# A nanobody against a bacterial DUF7661 protein

The target is a DUF7661 domain-containing protein from bacteria.

Target sequence: MKLDVFGTRVEVTNRNGEWLVFYSGPDGKKRKAEDILIPNHILQNEVISYVGDLCHEWATPEKSEVKVVE

Starting nanobody, numbered sequentially: DVQLVESGGGLVQPGGSLRLSCAASGFTFEDYLMSWFRQAPGKEREFIGAIFSSTGRRYYADSEKGRFTISRDNSKNTLYLQMNSLRPEDTAVYYCAAQRRRRRGGSPGLYYWGQGTLVTVSS

Here is the predicted structure of the unmutated complex.
């Protein structure tokens, strides 16, 4: 799942019940987001809101949403 | 100094209820996401639930939905876990945890942990 979190691109994947988070660089390279910790077994339909709540202080008037990115 | 002190654990019969408390100090309580975890002997630490102060939103592990209720009282700097319909498999050490909301370029995303309180569910 690829997200735009208040203007920052991250990718969230589930591996054996573990949520893994990566920052996406402008060159397409990913690096592990060791600062974004999502508890295991949080429901998939709640991950977007969890990330938004955790990173809420990243929001600006111009970038006020967490969006799924295709 | 961040301190988290759990209390309210003990021996309880199957089908019983127990309310755990976690007293927090050394930080601005409302700036932190508060969570409960547990660890049974020989198992990995398991997420139970979390509560965000600013939205009041609650999250629960899929396995615990319907029996446990997480809440917090920011005026008392205290986190609670209400556990109902307890079963022997709920026997574990229960941990309070705190996680600061992320700022751009901020501190690492670490949990702060309490020392735990033992809950034993047995006849």
């Amino acid at each position: 799942m690829k997200l735009d979190v208040f203007g920052t691109r991250v990718e969230v994947t589930n591996r054996n019940g573990e949520w893994l988070v990566f920052y996406s660089g402008p060159d397409g390279k990913k690096r592990k987001a060791e600062d974004i910790l999502i508890p295991n077994h949080i429901l998939q339909n709640e991950v977007i809101s969890y990330v938004g709540d955790l990173c809420h202080e990243w929001a600006t008037p111009e970038k006020s949403e967490v969006k799924v990115v295709e | 100094d961040v301190q988290l002190v759990e209390s309210g654990g003990g021996l309880v019969q199957p089908g019983g209820s127990l309310r755990l408390s976690c007293a927090a100090s050394g930080f601005t309580f409302e700036d932190y996401l508060m969570s409960w975890f547990r660890q049974a002997p020989g198992k990995e630490r398991e997420f139970i639930g979390a509560i965000f102060s600013s939205t009041g939103r609650r999250y629960y592990a899929d396995s615990e939905k319907g029996r446990f209720t997480i809440s917090r009282d920011n005026s008392k700097n205290t986190l609670y876990l209400q556990m109902n319909s307890l079963r022997p498999e709920d026997t574990a050490v229960y941990y309070c945890a705190a996680q600061r909301r992320r700022r751009r370029g901020g501190s690492p995303g670490l949990y702060y942990w309490g020392q735990g309180t033992l809950v034993t569910v047995s006849s």

All structures and binding outcomes here are computed predictions, not measurements.

## CDR2 and the ends of CDR3

Q: Round 1 gives the binder asparagine in place of Arg58 and alanine in place of Gln99. Arg58 only grazes target Glu46, while Gln99 hydrogen-bonds to the target's Tyr50 and Leu37 backbone and rests on its Leu54. Does this damage binding?

A: It does; predicted binding suffers, so the starting design remains the parent on which edits are made. No reliable binding pose emerges. Losing Gln99's contacts may be responsible, but the paired edits cannot be separated.

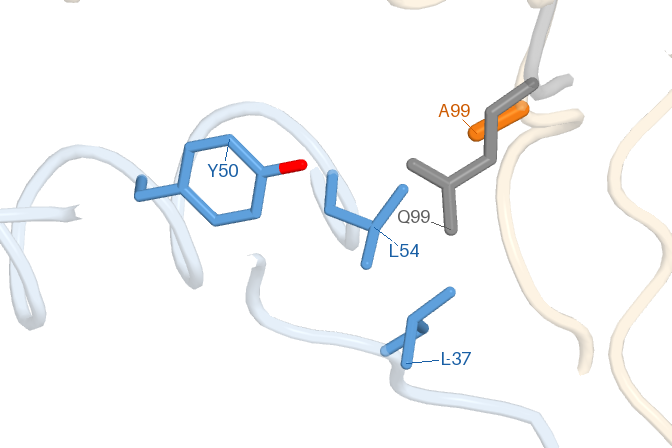
Alanine (orange, new) in place of binder Gln99 (gray, old), with target Leu37, Tyr50 and Leu54 (blue). Dashes in these pictures mark polar contacts in a single prediction; the text follows the consensus of the predictions, so the two can differ.

Q: Round 2 puts lysine in place of Arg101, which forms a salt bridge with target Glu57, and methionine in place of Tyr111, which lies against target Leu37. Is predicted binding stronger or weaker?

A: Neither; it is about equal, and the parent stays. Lys101 only brushes the target, Met111 finds no lasting contact, and binder Gln99 loses its hydrogen bonds. Those interactions seem dispensable, or are offset by new packing on target His41 and Leu37.

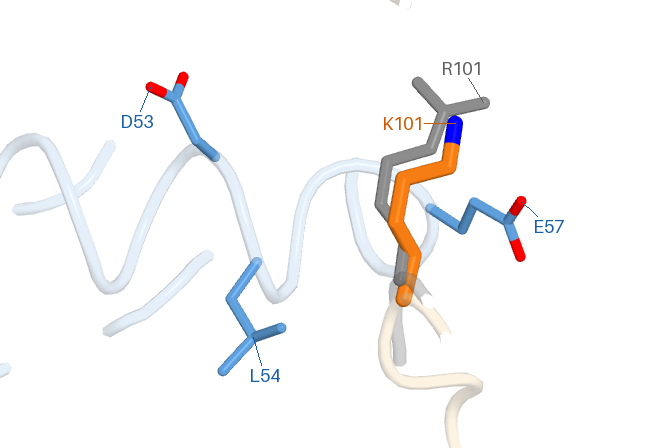
Lysine in place of binder Arg101, with target Asp53, Leu54 and Glu57.

Q: Round 3 puts asparagine in place of Tyr59 and arginine in place of Gly109. Tyr59 packs against target Ile42, Glu46 and Tyr50 and hydrogen-bonds to target Ser49, Tyr50 and Asp53; Gly109 skims target Glu34, Asp35 and Leu37. Would we regret ordering this?

A: Probably; modelled binding worsens, with no dependable pose. Asparagine is likely too short to span tyrosine's contacts, though the added arginine could also interfere.

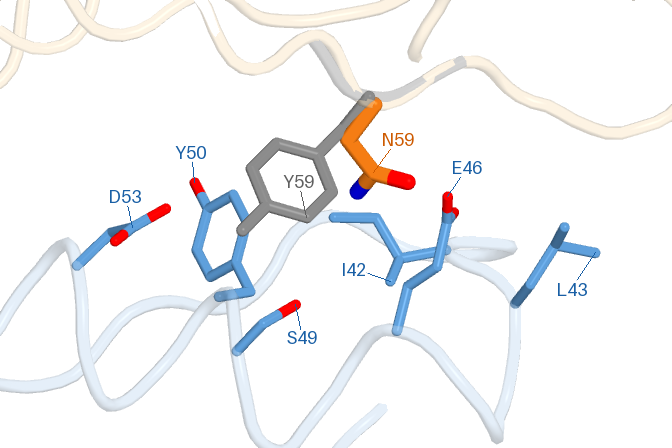
Asparagine in place of binder Tyr59, overlaid on the parent's pose, with target Ile42, Glu46, Ser49, Tyr50 and Asp53.

## Around target Leu54 and Trp58

Q: Round 4 tries tyrosine in place of Arg102. The arginine nestles among target Asp35, Leu54, Cys55 and Trp58, with hydrogen bonds that all involve backbone atoms. Does the edit harm binding?

A: It does; computed binding falls, and the parent is kept. The complex cannot be modelled confidently. A rigid ring perhaps fails to fit where arginine's flexible chain can bend.

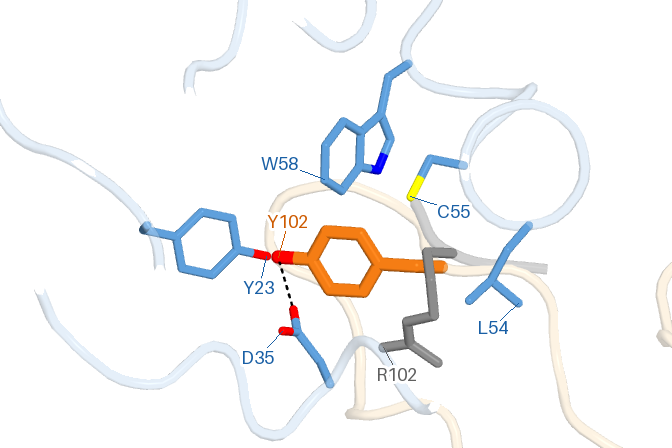
Tyrosine in place of binder Arg102, with target Asp35, Leu54, Cys55 and Trp58.

Q: Round 5 puts valine in place of that same Arg102 and glycine in place of Arg104, which leans on target Trp58 and hydrogen-bonds to target Phe6, Thr8 and Trp58. Which word fits the predicted binding, stronger or weaker?

A: Neither; it is about level, so the parent stands. Val102 keeps the packing and the backbone bond to target Leu54, and also reaches target Ile36. Gly104 hardly touches anything. Neither positive charge appears essential.

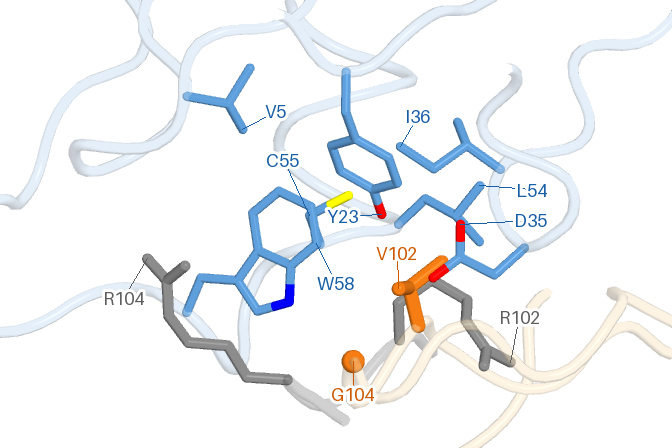
Valine in place of binder Arg102 and glycine in place of Arg104, with target Asp35, Ile36, Leu54 and Trp58.

Q: Round 6 puts glutamine in place of Ala50, which just reaches target Tyr50, and tyrosine in place of Phe52, which sits against target Asp53. Is this an order we would regret?

A: Probably; binding is predicted to worsen, and no convincing pose appears. Both edits add size and polarity, so either might crowd the target's helix.

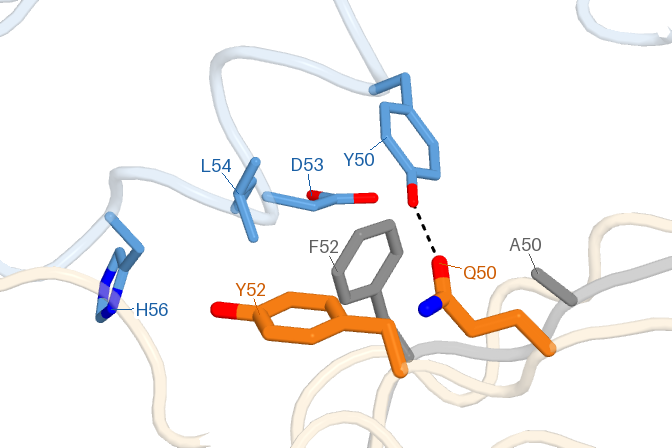
Glutamine in place of binder Ala50 and tyrosine in place of Phe52, with target Tyr50, Asp53, Leu54 and His56.

Q: Round 7 tries proline in place of Arg102, still lodged among target Asp35, Leu54, Cys55 and Trp58. Does this damage binding?

A: It doesn't; predicted binding improves, and this becomes the parent. Pro102 packs against target Asp35, Ile36, Leu54 and Trp58, and its backbone still hydrogen-bonds to Trp58. Elsewhere, packing appears on target His41, Asp53 and His56, while binder Gln99 loses its hydrogen bonds. The compact ring probably suits this largely nonpolar spot and steadies the loop.

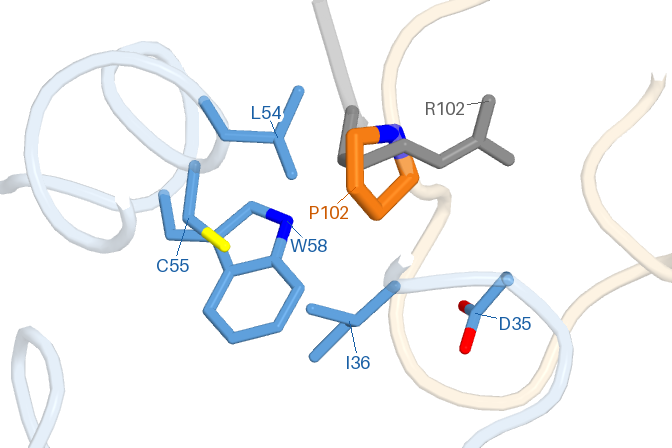
Proline in place of binder Arg102, with target Asp35, Ile36, Leu54 and Trp58.

## The middle of CDR3 and the interface rim

Q: Round 8 puts isoleucine in place of Arg104 and tyrosine in place of Pro108. Arg104 now rests on target Thr8 and Trp58 and hydrogen-bonds to target Thr8 and Asp35; Pro108 meets target Glu34. Should we expect stronger or weaker binding?

A: Weaker, by prediction, so both edits are dropped. Ile104 retains only target Trp58, and Tyr108 still meets target Glu34. Binder Gly105 loses its backbone bonds to target Tyr23 and Asp35, suggesting that one or both edits displace the loop.

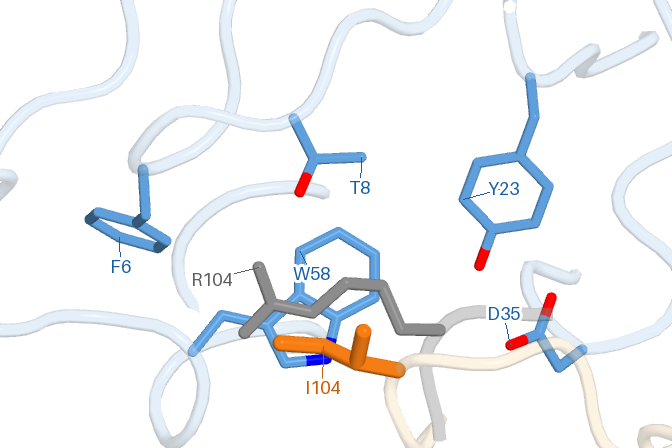
Isoleucine in place of binder Arg104, with target Thr8, Tyr23, Asp35 and Trp58.

Q: Round 9 puts threonine in place of Ser54, which touches target His56, and glutamine in place of Pro108, which touches target Glu34. Would we be sorry to order it?

A: Not really; modelled binding is essentially unchanged, and the parent stays. Both contacts loosen, which suggests that neither contributes much.

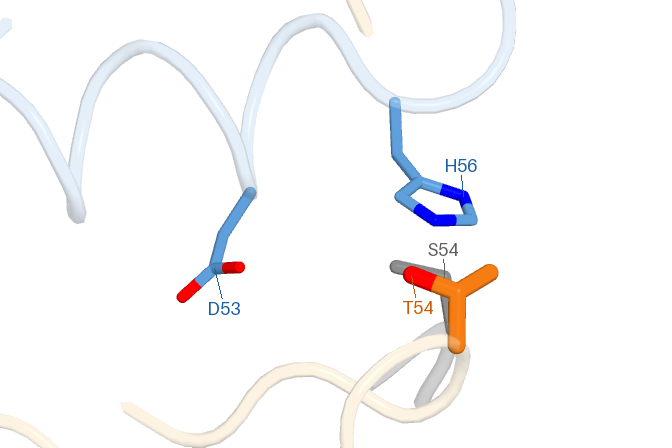
Threonine in place of binder Ser54, with target Asp53 and His56.

Q: Round 10 puts aspartate in place of Leu33, a CDR1 residue grazing target Tyr50 and Leu54, and tyrosine in place of Gly105, whose backbone bonds to target Tyr23 and Asp35. Does binding suffer?

A: It doesn't; predicted binding holds steady, and the parent is retained. Asp33 remains marginal. Tyr105 keeps the backbone bonds and adds packing on target Thr8 and Tyr23. There seems to be room for a side chain here, though the aspartate could mask any benefit.

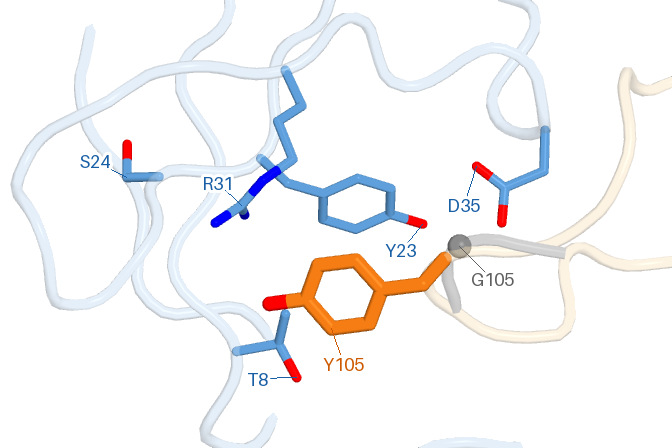
Tyrosine in place of binder Gly105, with target Thr8, Tyr23 and Asp35.

Q: Round 11 restores arginine in place of Pro102, seated against target Asp35, Ile36, Leu54 and Trp58. It also puts leucine in place of Arg104, which contacts target Thr8, Asp35 and Trp58. Stronger or weaker?

A: Weaker, as computed, and without a trustworthy pose. Undoing the helpful proline probably explains at least part of this; leucine's share is unknown.

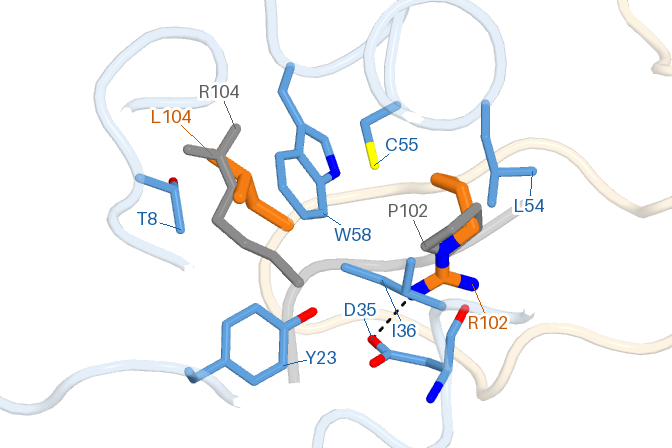
Arginine in place of binder Pro102 and leucine in place of Arg104, with target Thr8, Asp35, Leu54 and Trp58.

Q: Round 12 puts proline in place of Gly105, with its backbone bonds to target Tyr23 and Asp35, and glutamate in place of Leu110, which skims target Leu37. Would we regret this pair?

A: No, it improves predicted binding and becomes the parent. Pro105 lies against target Thr8, Tyr23 and Trp58, while Glu110 has no stable partner. The backbones of binder Gly106 and Ser107 gain bonds to target Tyr23 and Asp35 respectively, and binder Gln99 bonds to the Asp35 backbone. Proline often packs well on aromatic rings, making it the likelier contributor, but it is not tested alone.

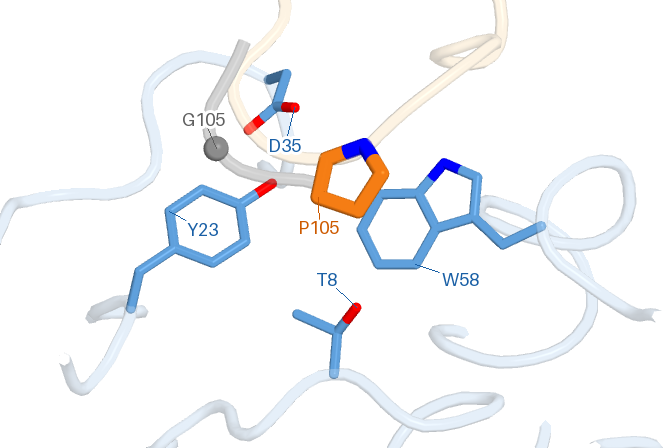
Proline in place of binder Gly105, the old binder overlaid on the new pose, with target Thr8, Tyr23, Asp35 and Trp58.

## The flanks and tip of CDR3

Q: Round 13 puts aspartate in place of Ser54, now only brushing target Asp53 and His56, and leucine in place of Gly109, which brushes target Glu34 and Asp35. Do these edits hurt binding?

A: They don't; modelled binding improves, and both carry forward. Leu109 packs against target Leu37, while Asp54 scarcely reaches target His56. Binder Lys65 gains a salt bridge to target Glu46, and binder Arg101 loses its bridge to target Glu57. The hydrophobic contact between leucines is a plausible cause, although either edit could matter.

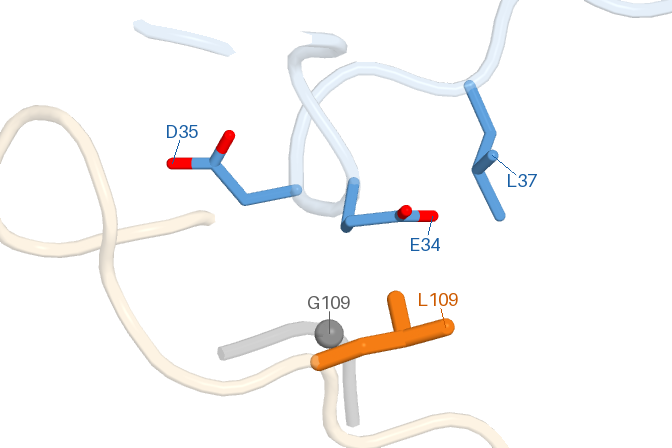
Leucine in place of binder Gly109, with target Glu34, Asp35 and Leu37.

Q: Round 14 tries glycine in place of Arg104, which by now makes only glancing contact with target Asp35 and Trp58. Is predicted binding stronger or weaker?

A: Neither; it is about equal, and the parent keeps arginine. Glycine grazes the same residues, so the side chain apparently adds little. Binder Lys65's salt bridge disappears without evident cost.

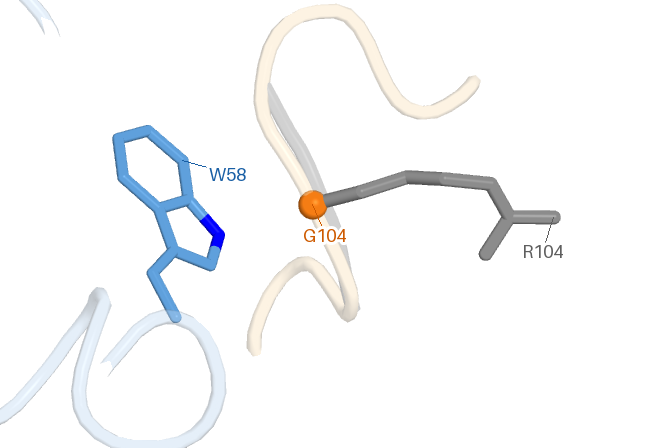
Glycine in place of binder Arg104, with target Trp58.

Q: Round 15 tries valine in place of Arg101, which now simply rests on target Leu54. Would ordering it be cause for regret?

A: No, computed binding improves, and this is the new parent. Val101 packs against target Leu54 and Glu57. In CDR2, Asp54 settles against target His56 and Thr55 hydrogen-bonds to target Asp53. With the salt bridge already gone, a short nonpolar side chain probably fits the helix more snugly.

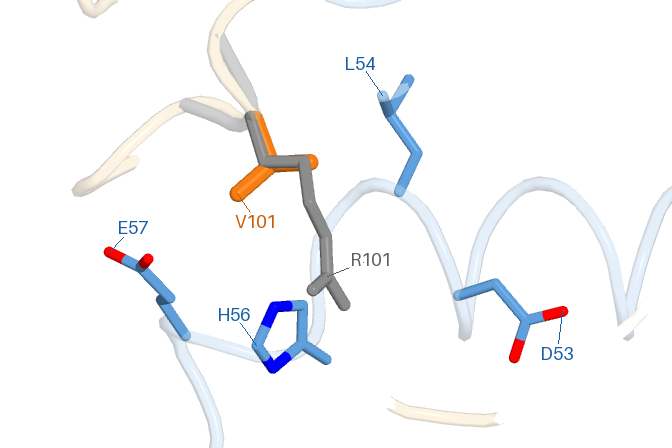
Valine in place of binder Arg101, with target Asp53, Leu54, His56 and Glu57.

Q: Round 16 puts leucine in place of Gly106, whose backbone hydrogen-bonds to target Tyr23 and Asp35. Does that impair binding?

A: It doesn't; predicted binding is stable, and the parent stays. Leu106 preserves those bonds and adds packing on target Tyr23 and Arg31. The contacts do not explain why the extra packing brings no gain.

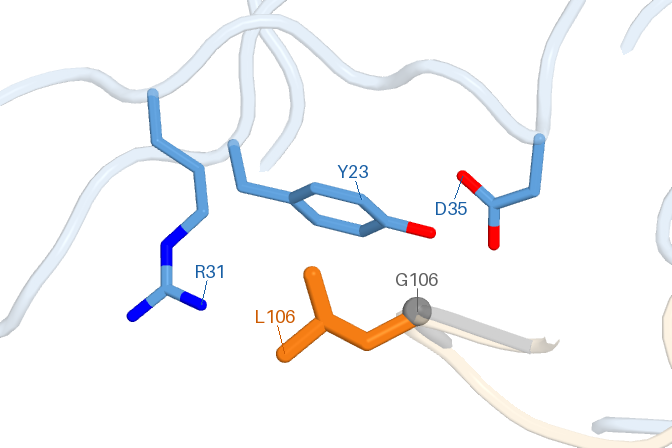
Leucine in place of binder Gly106, with target Tyr23, Arg31 and Asp35.

Q: Round 17 puts proline in place of Arg104, which grazes target Asp35 and Trp58, and glycine in place of Pro105, which lies on target Thr8, Tyr23 and Trp58. Which is it, stronger or weaker?

A: Weaker, in the prediction, so neither edit is kept. Pro104 meets target Glu57 and Trp58, but Gly105 hardly engages, and binder Gly106 loses its backbone bonds. A proline one position earlier apparently cannot hold the loop in the same way.

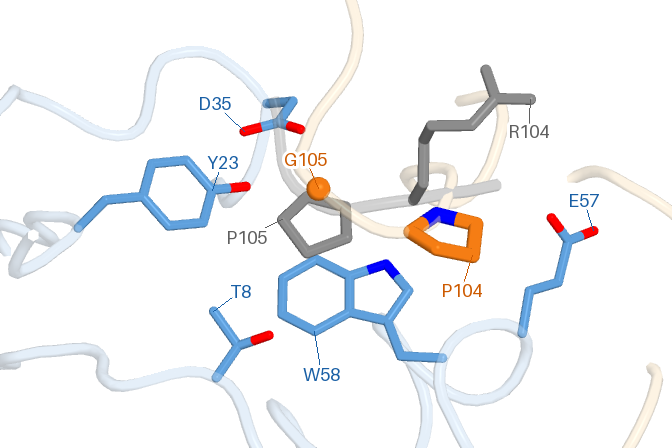
Proline in place of binder Arg104 and glycine in place of Pro105, with target Thr8, Tyr23, Asp35, Glu57 and Trp58.

## The whole interface

The best design is the parent from round 15, predicted to bind far better than the start. It carries the edits to Asp54, Val101, Pro102, Pro105, Leu109 and Glu110.

Final sequence: DVQLVESGGGLVQPGGSLRLSCAASGFTFEDYLMSWFRQAPGKEREFIGAIFSDTGRRYYADSEKGRFTISRDNSKNTLYLQMNSLRPEDTAVYYCAAQRVPRRPGSPLEYYWGQGTLVTVSS

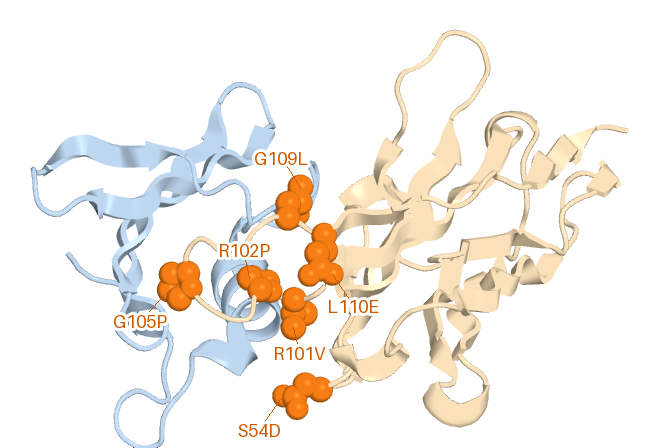
The final complex, with the target pale blue, the binder pale orange and side chains that differ from the start as orange spheres.

The predictions favor compact, nonpolar CDR3 side chains against the target's Leu54 and Trp58 patch. Binder Val101 and Pro102 have the firmest support, since each helps as a single edit. Paired edits also support Pro105 against target Thr8, Tyr23 and Trp58, and Leu109 against target Leu37. Backbone hydrogen bonds from this loop to target Tyr23 and Asp35 appear worth preserving.

In CDR2, the predictions favor keeping Tyr59, whose ring and hydroxyl suit the helix around target Tyr50 and Asp53, along with small Ala50 and aromatic Phe52, though these too are tested only in pairs. Binder Thr55 and Arg57 give target Asp53 polar partners, and framework Phe47 covers target Pro39 and Ile42.

The predictions disfavor tyrosine at binder position 102. Paired results also argue against shortening Tyr59 or Gln99, or enlarging positions 50 and 52 together. Position 104 tolerates arginine or glycine, whereas isoleucine, leucine and proline there appear only in variants predicted to bind more weakly.